# A nanobody against ribosomal protein uL15, mutation by mutation

The surface this nanobody covers on uL15, a protein of the large ribosomal subunit, is a patch of largely hydrophobic strand residues beside a lysine-bearing loop. All structures and binding effects here are model predictions, not experimental findings.

Target sequence: MRNFHVRKSHYWCPTINVEKIWSLIPEHVQRQYSTTKSKAPVIDVVQSGYHKVLGKGKLPKQPVIVKAKFFSKRAEEKIKKVGGACLLVA

Starting nanobody: QVQLQESGGGLVQAGGSLRLSCAASGSSIRYNIVGWYRQAPGKQREFVAISDDKNATYAGSVKGRFTISRDNAKNTVYLQMNSLEPEDTAVYYCNVFKNYDMYWGQGTQVTVSA

Here is the predicted structure of the unmutated complex.
């Protein structure tokens, strides 16, 4: 039953939930941020192959700047709550 | 390290315009993410605008009225504020994200009278 499920351009809209966005950066970079609130990495999910950021799960209480093509309302709220920001990219 | 100094705040009547400036020193901000936030008395600091060298995103409450921009030759970030409303009254802060660090200015007061 291949081809049964998707048109590639329509359903190939990779999404990632806020609980997973930190996994997109190298582990050594993650460790730099685990103990300080004055730092915020920039995480461009589009460079990792995702388009839309959704709000499932928890973010660590650590500021993060996220670049994506779309943010759900829940995702925006959670990113803002930890001191981060959402930057829409074309 | 980057040092930020905001200016351009003041008292303005509703419907008026104001341009905030944020001069950066110590390092170029040309390719960095820059932003504007504001804090009204008794409220949490809220997002206003953020940009990189190609894109900008605005809070819904200011979209269409405020414009973030930068002048790389002057190493300065701007916030053009049009059609100001009393609800825009707040201390406005610029920030820059550089080398994984967040840098904040001291803030500039904007007061919009009815």
């Amino acid at each position: 039953m291949r081809n049964f499920h998707v048109r590639k351009s329509h359903y190939w809209c990779p999404t990632i939930n806020v609980e997973k966005i930190w996994s997109l950066i190298p582990e050594h970079v993650q460790r730099q941020y685990s103990t300080t609130k004055s730092k915020a990495p920039v995480i461009d999910v589009v460079q990792s192959g995702y388009h839309k950021v959704l709000g499932k799960g928890k973010l660590p209480k650590q500021p993060v700047i996220v670049k994506a093509k779309f943010f759900s309302k829940r995702a925006e709220e959670k990113i803002k709550k930890v001191g981060g920001a959402c930057l829409l990219v074309a | 390290q980057v040092q930020l100094q905001e200016s351009g705040g003041g008292l303005v009547q509703a419907g008026g315009s104001l341009r905030l400036s944020c001069a950066a020193s110590g390092s170029s901000i040309r390719y960095n993410i820059v932003g504007w936030y504001r804090q009204a008395p008794g409220k949490q600091r809220e997002f206003v605008a953020i940009s990189d060298d190609k894109n900008a995103t605005y809070a819904g409450s200011v979209k269409g009225r405020f414009t973030i921009s930068r002048d790389n030759a002057k190493n300065t970030v701007y916030l053009q504020m049009n059609s100001l409303e009393p609800e825009d009254t707040a201390v406005y802060y610029c920030n820059v994200f550089k080398n994984y660090d967040m840098y904040w200015g001291q803030g500039t007061q904007v007061t919009v009278s009815a």

Numbering runs sequentially along each chain, not by an antibody scheme. At the start, the binder's CDR1 and CDR2 cover target residues V42, I65 and L87 to V89, with a salt bridge from binder D52 to target K67. CDR3 follows the target's S38 to P41 loop and reaches Y33. Every mutation is in the binder, and each step is compared with the parent, the best design so far.

1. Does T57->D/Y100->D weaken or strengthen the association with the target? Result: it is predicted to weaken it. In the parent, T57 in CDR2 rests on target L87 and hydrogen bonds to the L88 backbone, while Y100 in CDR3 lies against target Y33 and P41. The variant cannot be placed reliably. Charges may suit these nonpolar neighbours poorly, but neither mutation can be blamed alone. The parent stays.

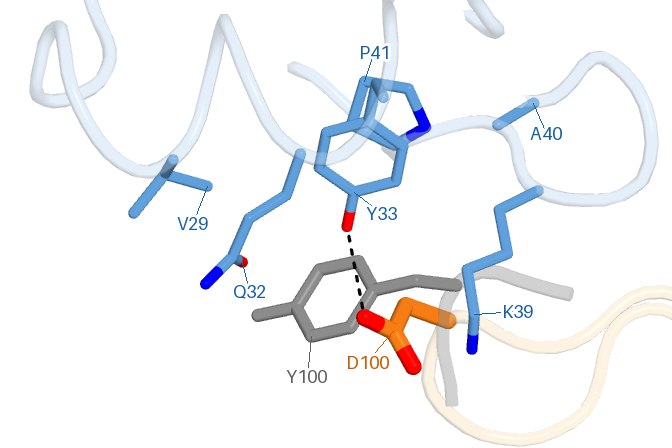
Y100->D beside target Y33, K39, A40 and P41, with the old side chain gray, the new one orange and the target's residues blue. Dashes in these pictures mark polar contacts in a single prediction; the discussion ignores those that don't recur across predictions.

2. Would you expect T57->G to help the binder engage the target? Result: no, it should hinder engagement. Glycine removes the side chain that meets target L87 and the L88 backbone, and the model settles on no dependable pose. Here, apparently, nothing makes up for the missing threonine, so the parent stays.

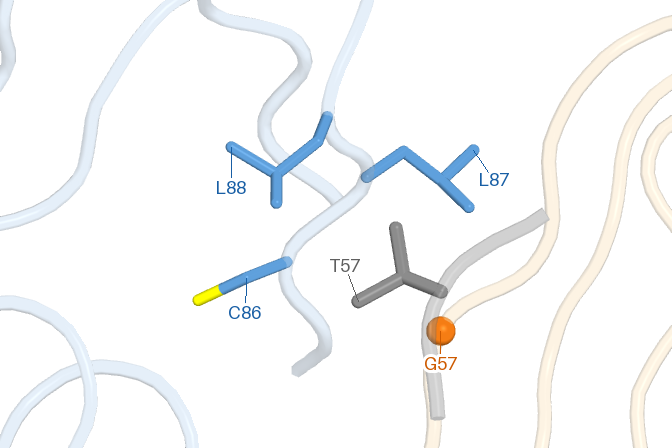
T57->G beside target C86, L87 and L88.

3. Is T57->G/F97->L a stronger binder than the parent, or a weaker one? Result: a much stronger one, by prediction. G57 only grazes target C86 to L88, and L97 in CDR3 brushes A40, V42 and I65, where F97 pressed against A40 and I65. The gains lie elsewhere: framework E46 forms a salt bridge with target K80, framework F47 meets C86, and I50 reaches A85. Since G57 alone hurts, L97 makes the difference on this background, perhaps by letting the trimmed binder seat differently. Both mutations carry forward.

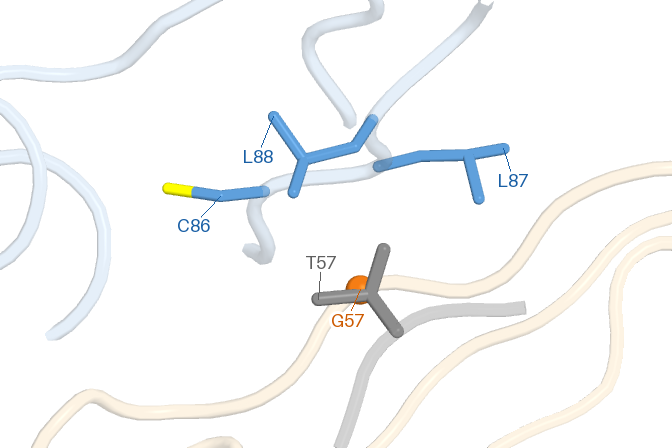
T57->G shown with target residues C86 to L88.

4. Does A56->L/D101->W weaken or strengthen the association? Result: the model says it strengthens it. A56 in CDR2 made only light contact, whereas L56 forms a backbone-to-backbone hydrogen bond with target L88. In CDR3, W101 gives up the aspartate's salt bridge to target K39 but spreads its ring over T36, S38 and K39. Binder N55 also gains target L87, while M102 loses K39. Either mutation could be responsible, and both enter the parent.

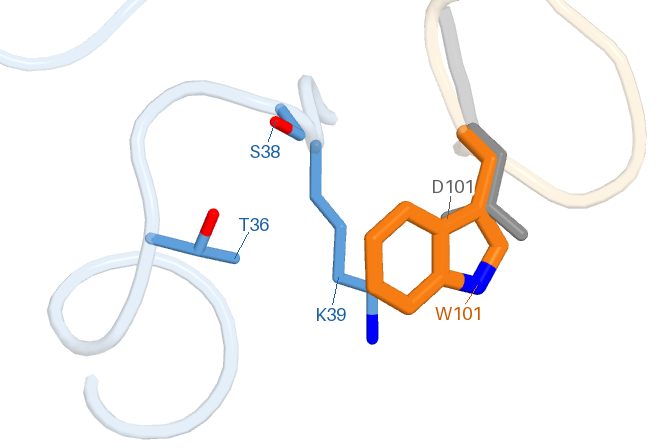
D101->W next to target T36, S38 and K39.

5. Should I50->F/D52->I help the binder engage? Result: no, it is expected to hinder engagement severely. In CDR2, I50 sits among target I65, A85 and L87, and D52 pairs with K67. The variant has no trustworthy pose. A phenyl ring may crowd that patch, and isoleucine cannot form the salt bridge. The pair is dropped.

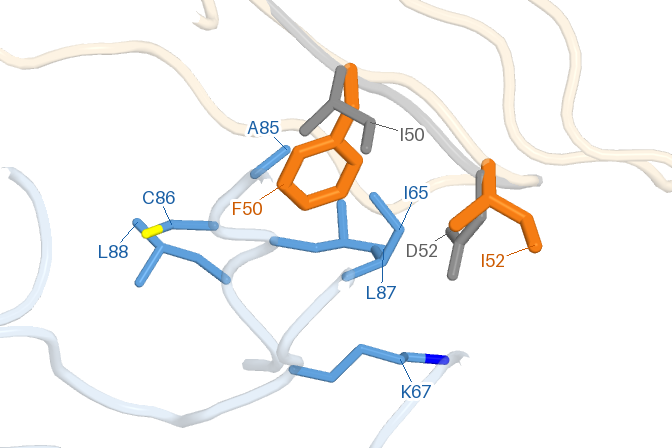
I50->F/D52->I laid onto the parent's pose, near target I65, K67, A85 and L87.

6. Which better describes L56->E/L97->A, stronger or weaker? Result: far weaker in the prediction, so the parent stands. L56 supplies the backbone bond to target L88, and L97 sits lightly by A40, V42 and I65. With no reliable pose, the cause is uncertain: a charge near target L87 could be unwelcome, or alanine could leave a gap.

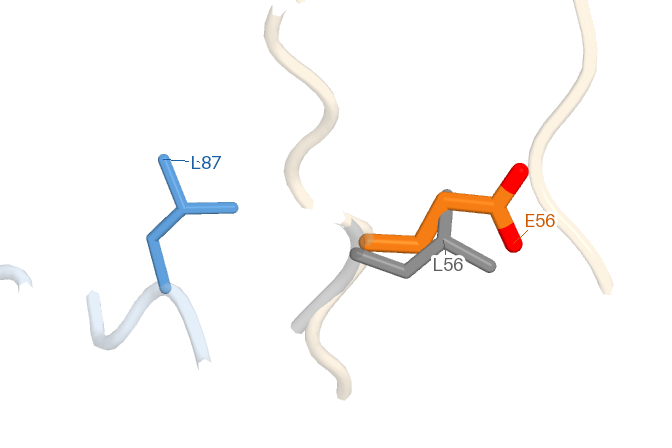
L56->E laid onto the parent's pose, beside target L87.

7. Does Y58->D weaken or strengthen the association? Result: neither, as modelled. Y58 in CDR2 skims target E76 and C86, and aspartate keeps only the faint E76 contact. Losing a ring and adding a charge costs nothing evident, which suggests a peripheral position. The parent keeps Y58.

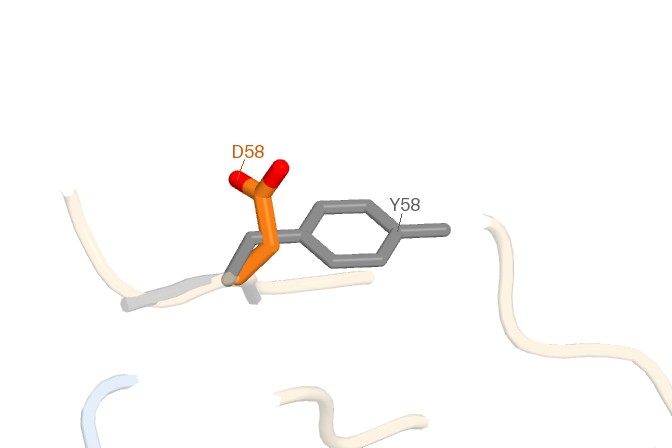
Y58->D, with no target residue close enough to be drawn.

8. Would you expect I50->N/L56->H to help? Result: no, it should hinder engagement badly. H56 keeps the backbone bond to target L88. N50 stays against L87 and adds a hydrogen bond to the C86 backbone, but loses I65 and A85, and binder W101 slips off target T36. A polar bond may be a poor trade for hydrophobic cover, though histidine could share the blame. Neither is kept.

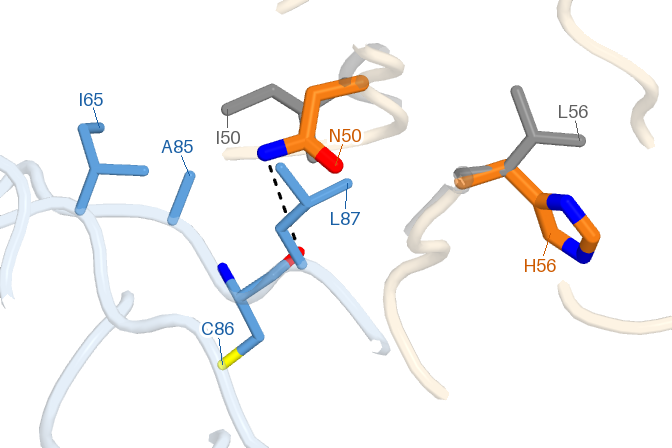
I50->N/L56->H with target I65, A85, C86 and L87.

9. Is N55->R/L56->M stronger or weaker than the parent? Result: it is predicted to be much weaker. N55 in CDR2 lies along target L87, L88 and V89, next to the backbone bond made by L56. The variant cannot be docked with confidence. A long, positive arginine near target K67 is a plausible but unproven culprit. The parent is unchanged.

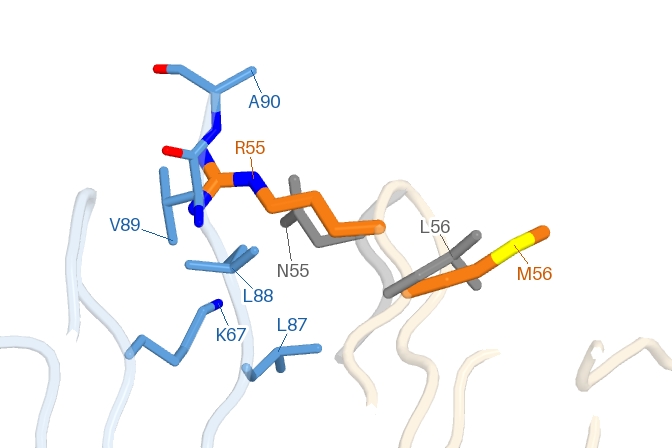
N55->R/L56->M laid onto the parent's pose, by target K67 and L87 to A90.

10. Does Y58->W/W101->Y weaken or strengthen the association? Result: the prediction shows neither. W58 rests against target L88, which tyrosine did not, while Y101 holds S38 and K39 but loses T36. A gain and a loss may cancel, or both may be minor, with either ring adequate at 101. The parent stays.

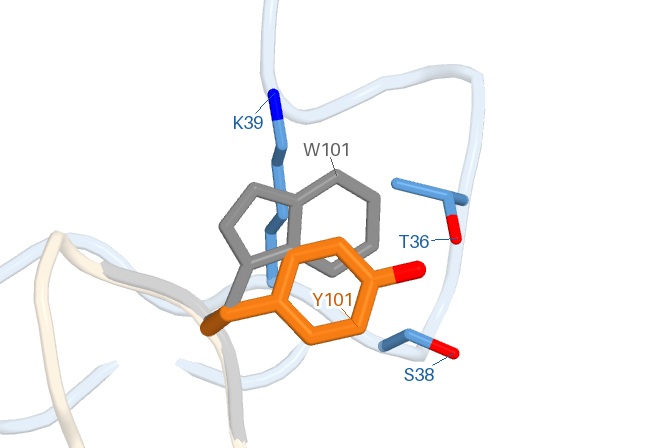
W101->Y beside target T36, S38 and K39.

11. Should L97->N/Y100->I help the binder engage? Result: no, it is expected to hinder engagement. N97 hydrogen bonds to the target's A40 backbone and meets I65. I100 keeps the tyrosine's Y33 contact and backbone bond to A40, and adds K39 and P41. Meanwhile binder I33 moves from target V42 to I65, and W101 loses T36. These contacts do not clearly explain the decline, and the pair is discarded.

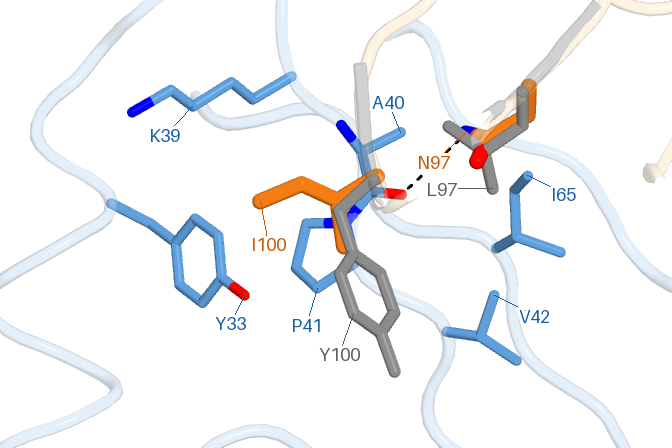
L97->N/Y100->I among target Y33, K39 to V42 and I65.

12. Which better describes L56->V, stronger or weaker? Result: neither, as it is modelled to bind equivalently. Valine keeps the bond to target L88, which runs through the main chain and evidently does not need leucine's extra length. L56 remains in the parent.

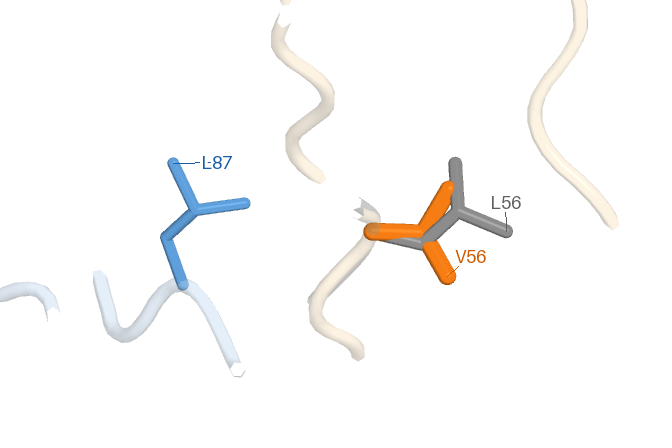
L56->V next to target L87.

13. Does S51->L/G57->M weaken or strengthen the association? Result: it weakens it sharply in the model. S51 in CDR2 only brushes target L87, and G57 lies lightly along C86 to L88. No credible pose emerges. Larger side chains may not fit where CDR2 approaches this strand, and the parent stands.

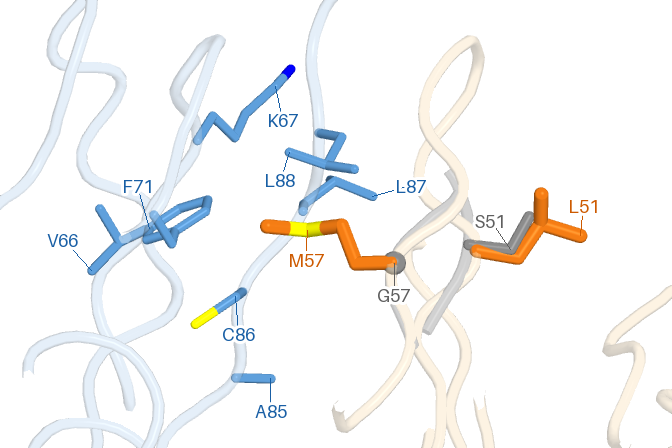
S51->L/G57->M laid onto the parent's pose, near target V66, K67, F71 and A85 to L88.

14. Would you expect L97->Y/W101->N to help? Result: no, it should hinder engagement. Y97 makes fuller contact than leucine with target A40, V42 and I65, and hydrogen bonds to the A40 backbone. However, N101 retains only K39, giving up T36 and S38, and binder M102 no longer rests against S38. Lost loop coverage may outweigh the gain, or the ring at 97 may itself be unhelpful. Both are dropped.

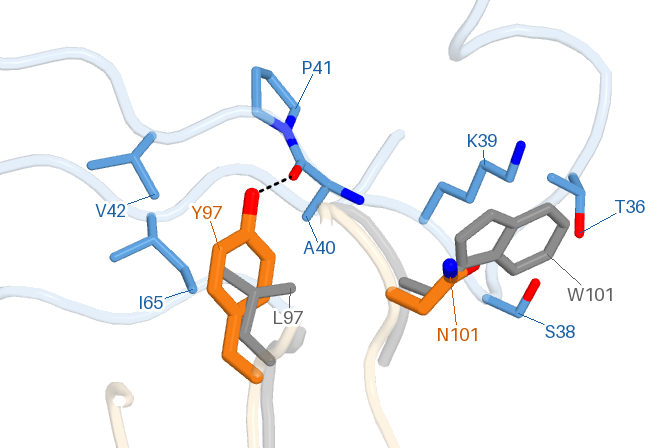
L97->Y/W101->N with target T36, S38 to V42 and I65.

15. Is Y100->N stronger or weaker than the parent? Result: a stronger binder, by prediction. N100 preserves the contact with target Y33 and the main-chain bond to A40, and adds hydrogen bonds to Y33 and the A40 backbone. A short, neutral amide can both donate and accept, which probably suits these polar groups. This lone mutation earns the credit and joins the parent.

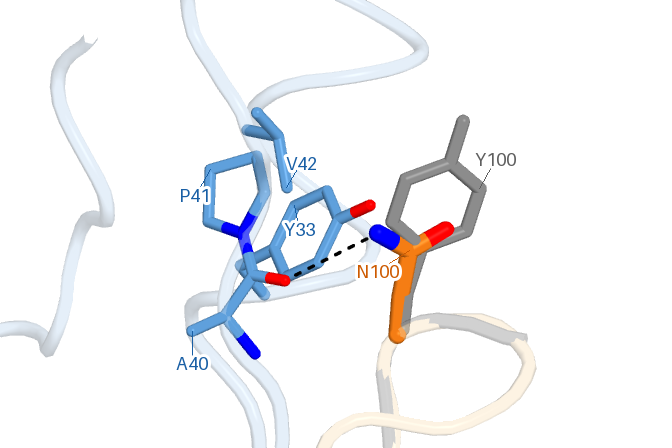
Y100->N beside target Y33, A40, P41 and V42.

16. Does S51->K/G57->A weaken or strengthen the association? Result: it is predicted to weaken it greatly. K51 finds no lasting partner, and A57 grazes target C86 and L87 but no longer L88. Binder I50 loses target A85, L56 loses its bond to L88, and N100 loses its added bond to the A40 backbone. Extra bulk at either position may push CDR2 off the strand. The parent stays.

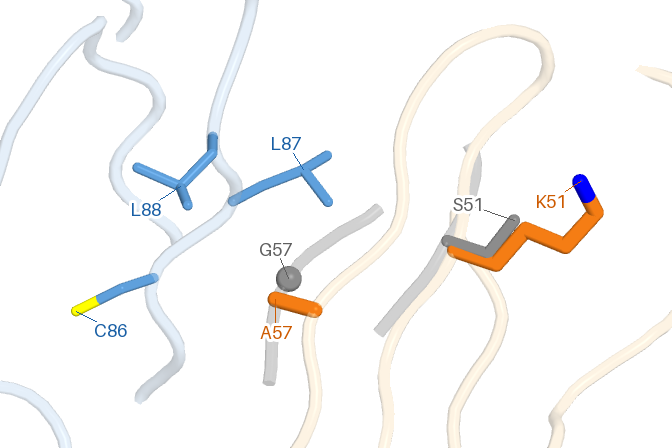
S51->K/G57->A near target C86, L87 and L88.

17. Should I50->W/Y58->I help the binder engage? Result: no, it is expected to hinder engagement severely. The binder adopts a different pose, with W50 against target W12 instead of I65, A85 and L87, and I58 just reaching R7. Position 58 has tolerated other changes, so an oversized tryptophan is the likelier cause. The pair is dropped.

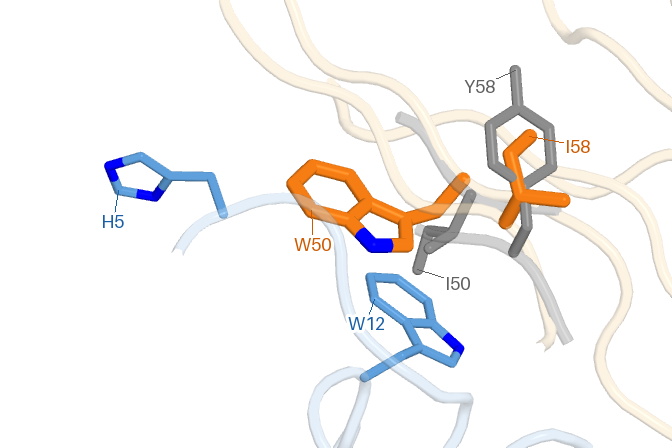
I50->W/Y58->I with the old binder laid onto the new pose, near target H5 and W12.

The best design comes from step 15 and carries A56->L/T57->G/F97->L/Y100->N/D101->W. Its interface is modelled with confidence, and its predicted binding is far stronger than the starting design's.

Final nanobody: QVQLQESGGGLVQAGGSLRLSCAASGSSIRYNIVGWYRQAPGKQREFVAISDDKNLGYAGSVKGRFTISRDNAKNTVYLQMNSLEPEDTAVYYCNVLKNNWMYWGQGTQVTVSA

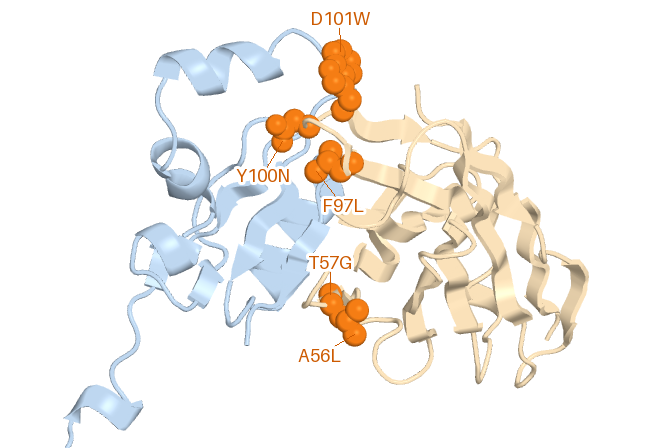
The whole final complex, with the target pale blue, the binder pale orange and side chains that differ from the start as orange spheres.

What does this target want? At its hydrophobic patch of I65, A85 and L87, the predictions favor a medium aliphatic side chain such as binder I50, with D52 alongside to pair with target K67. Binder N55 lies along target L87 to V89, and leucine or valine at 56 supports the backbone bond to L88. Glycine at 57 is favored together with leucine at 97, but not with phenylalanine. Binder I33 covers target V42, and the framework contributes through E46 and F47 near target K80 and a G60 backbone bond to E76.

Along the target's loop, the predictions favor asparagine at binder position 100 to hydrogen bond with Y33 and A40, an aromatic ring at 101 over S38 and K39, and M102 bonded to the S38 backbone. Position 58 appears permissive.

The predictions disfavor aromatic or polar replacements for I50, added bulk at 51 and 57, and loss of the D52 charge, although each warning rests on paired mutations. They also caution against chasing contacts at 97, where both asparagine and tyrosine add a hydrogen bond in variants predicted to bind less well.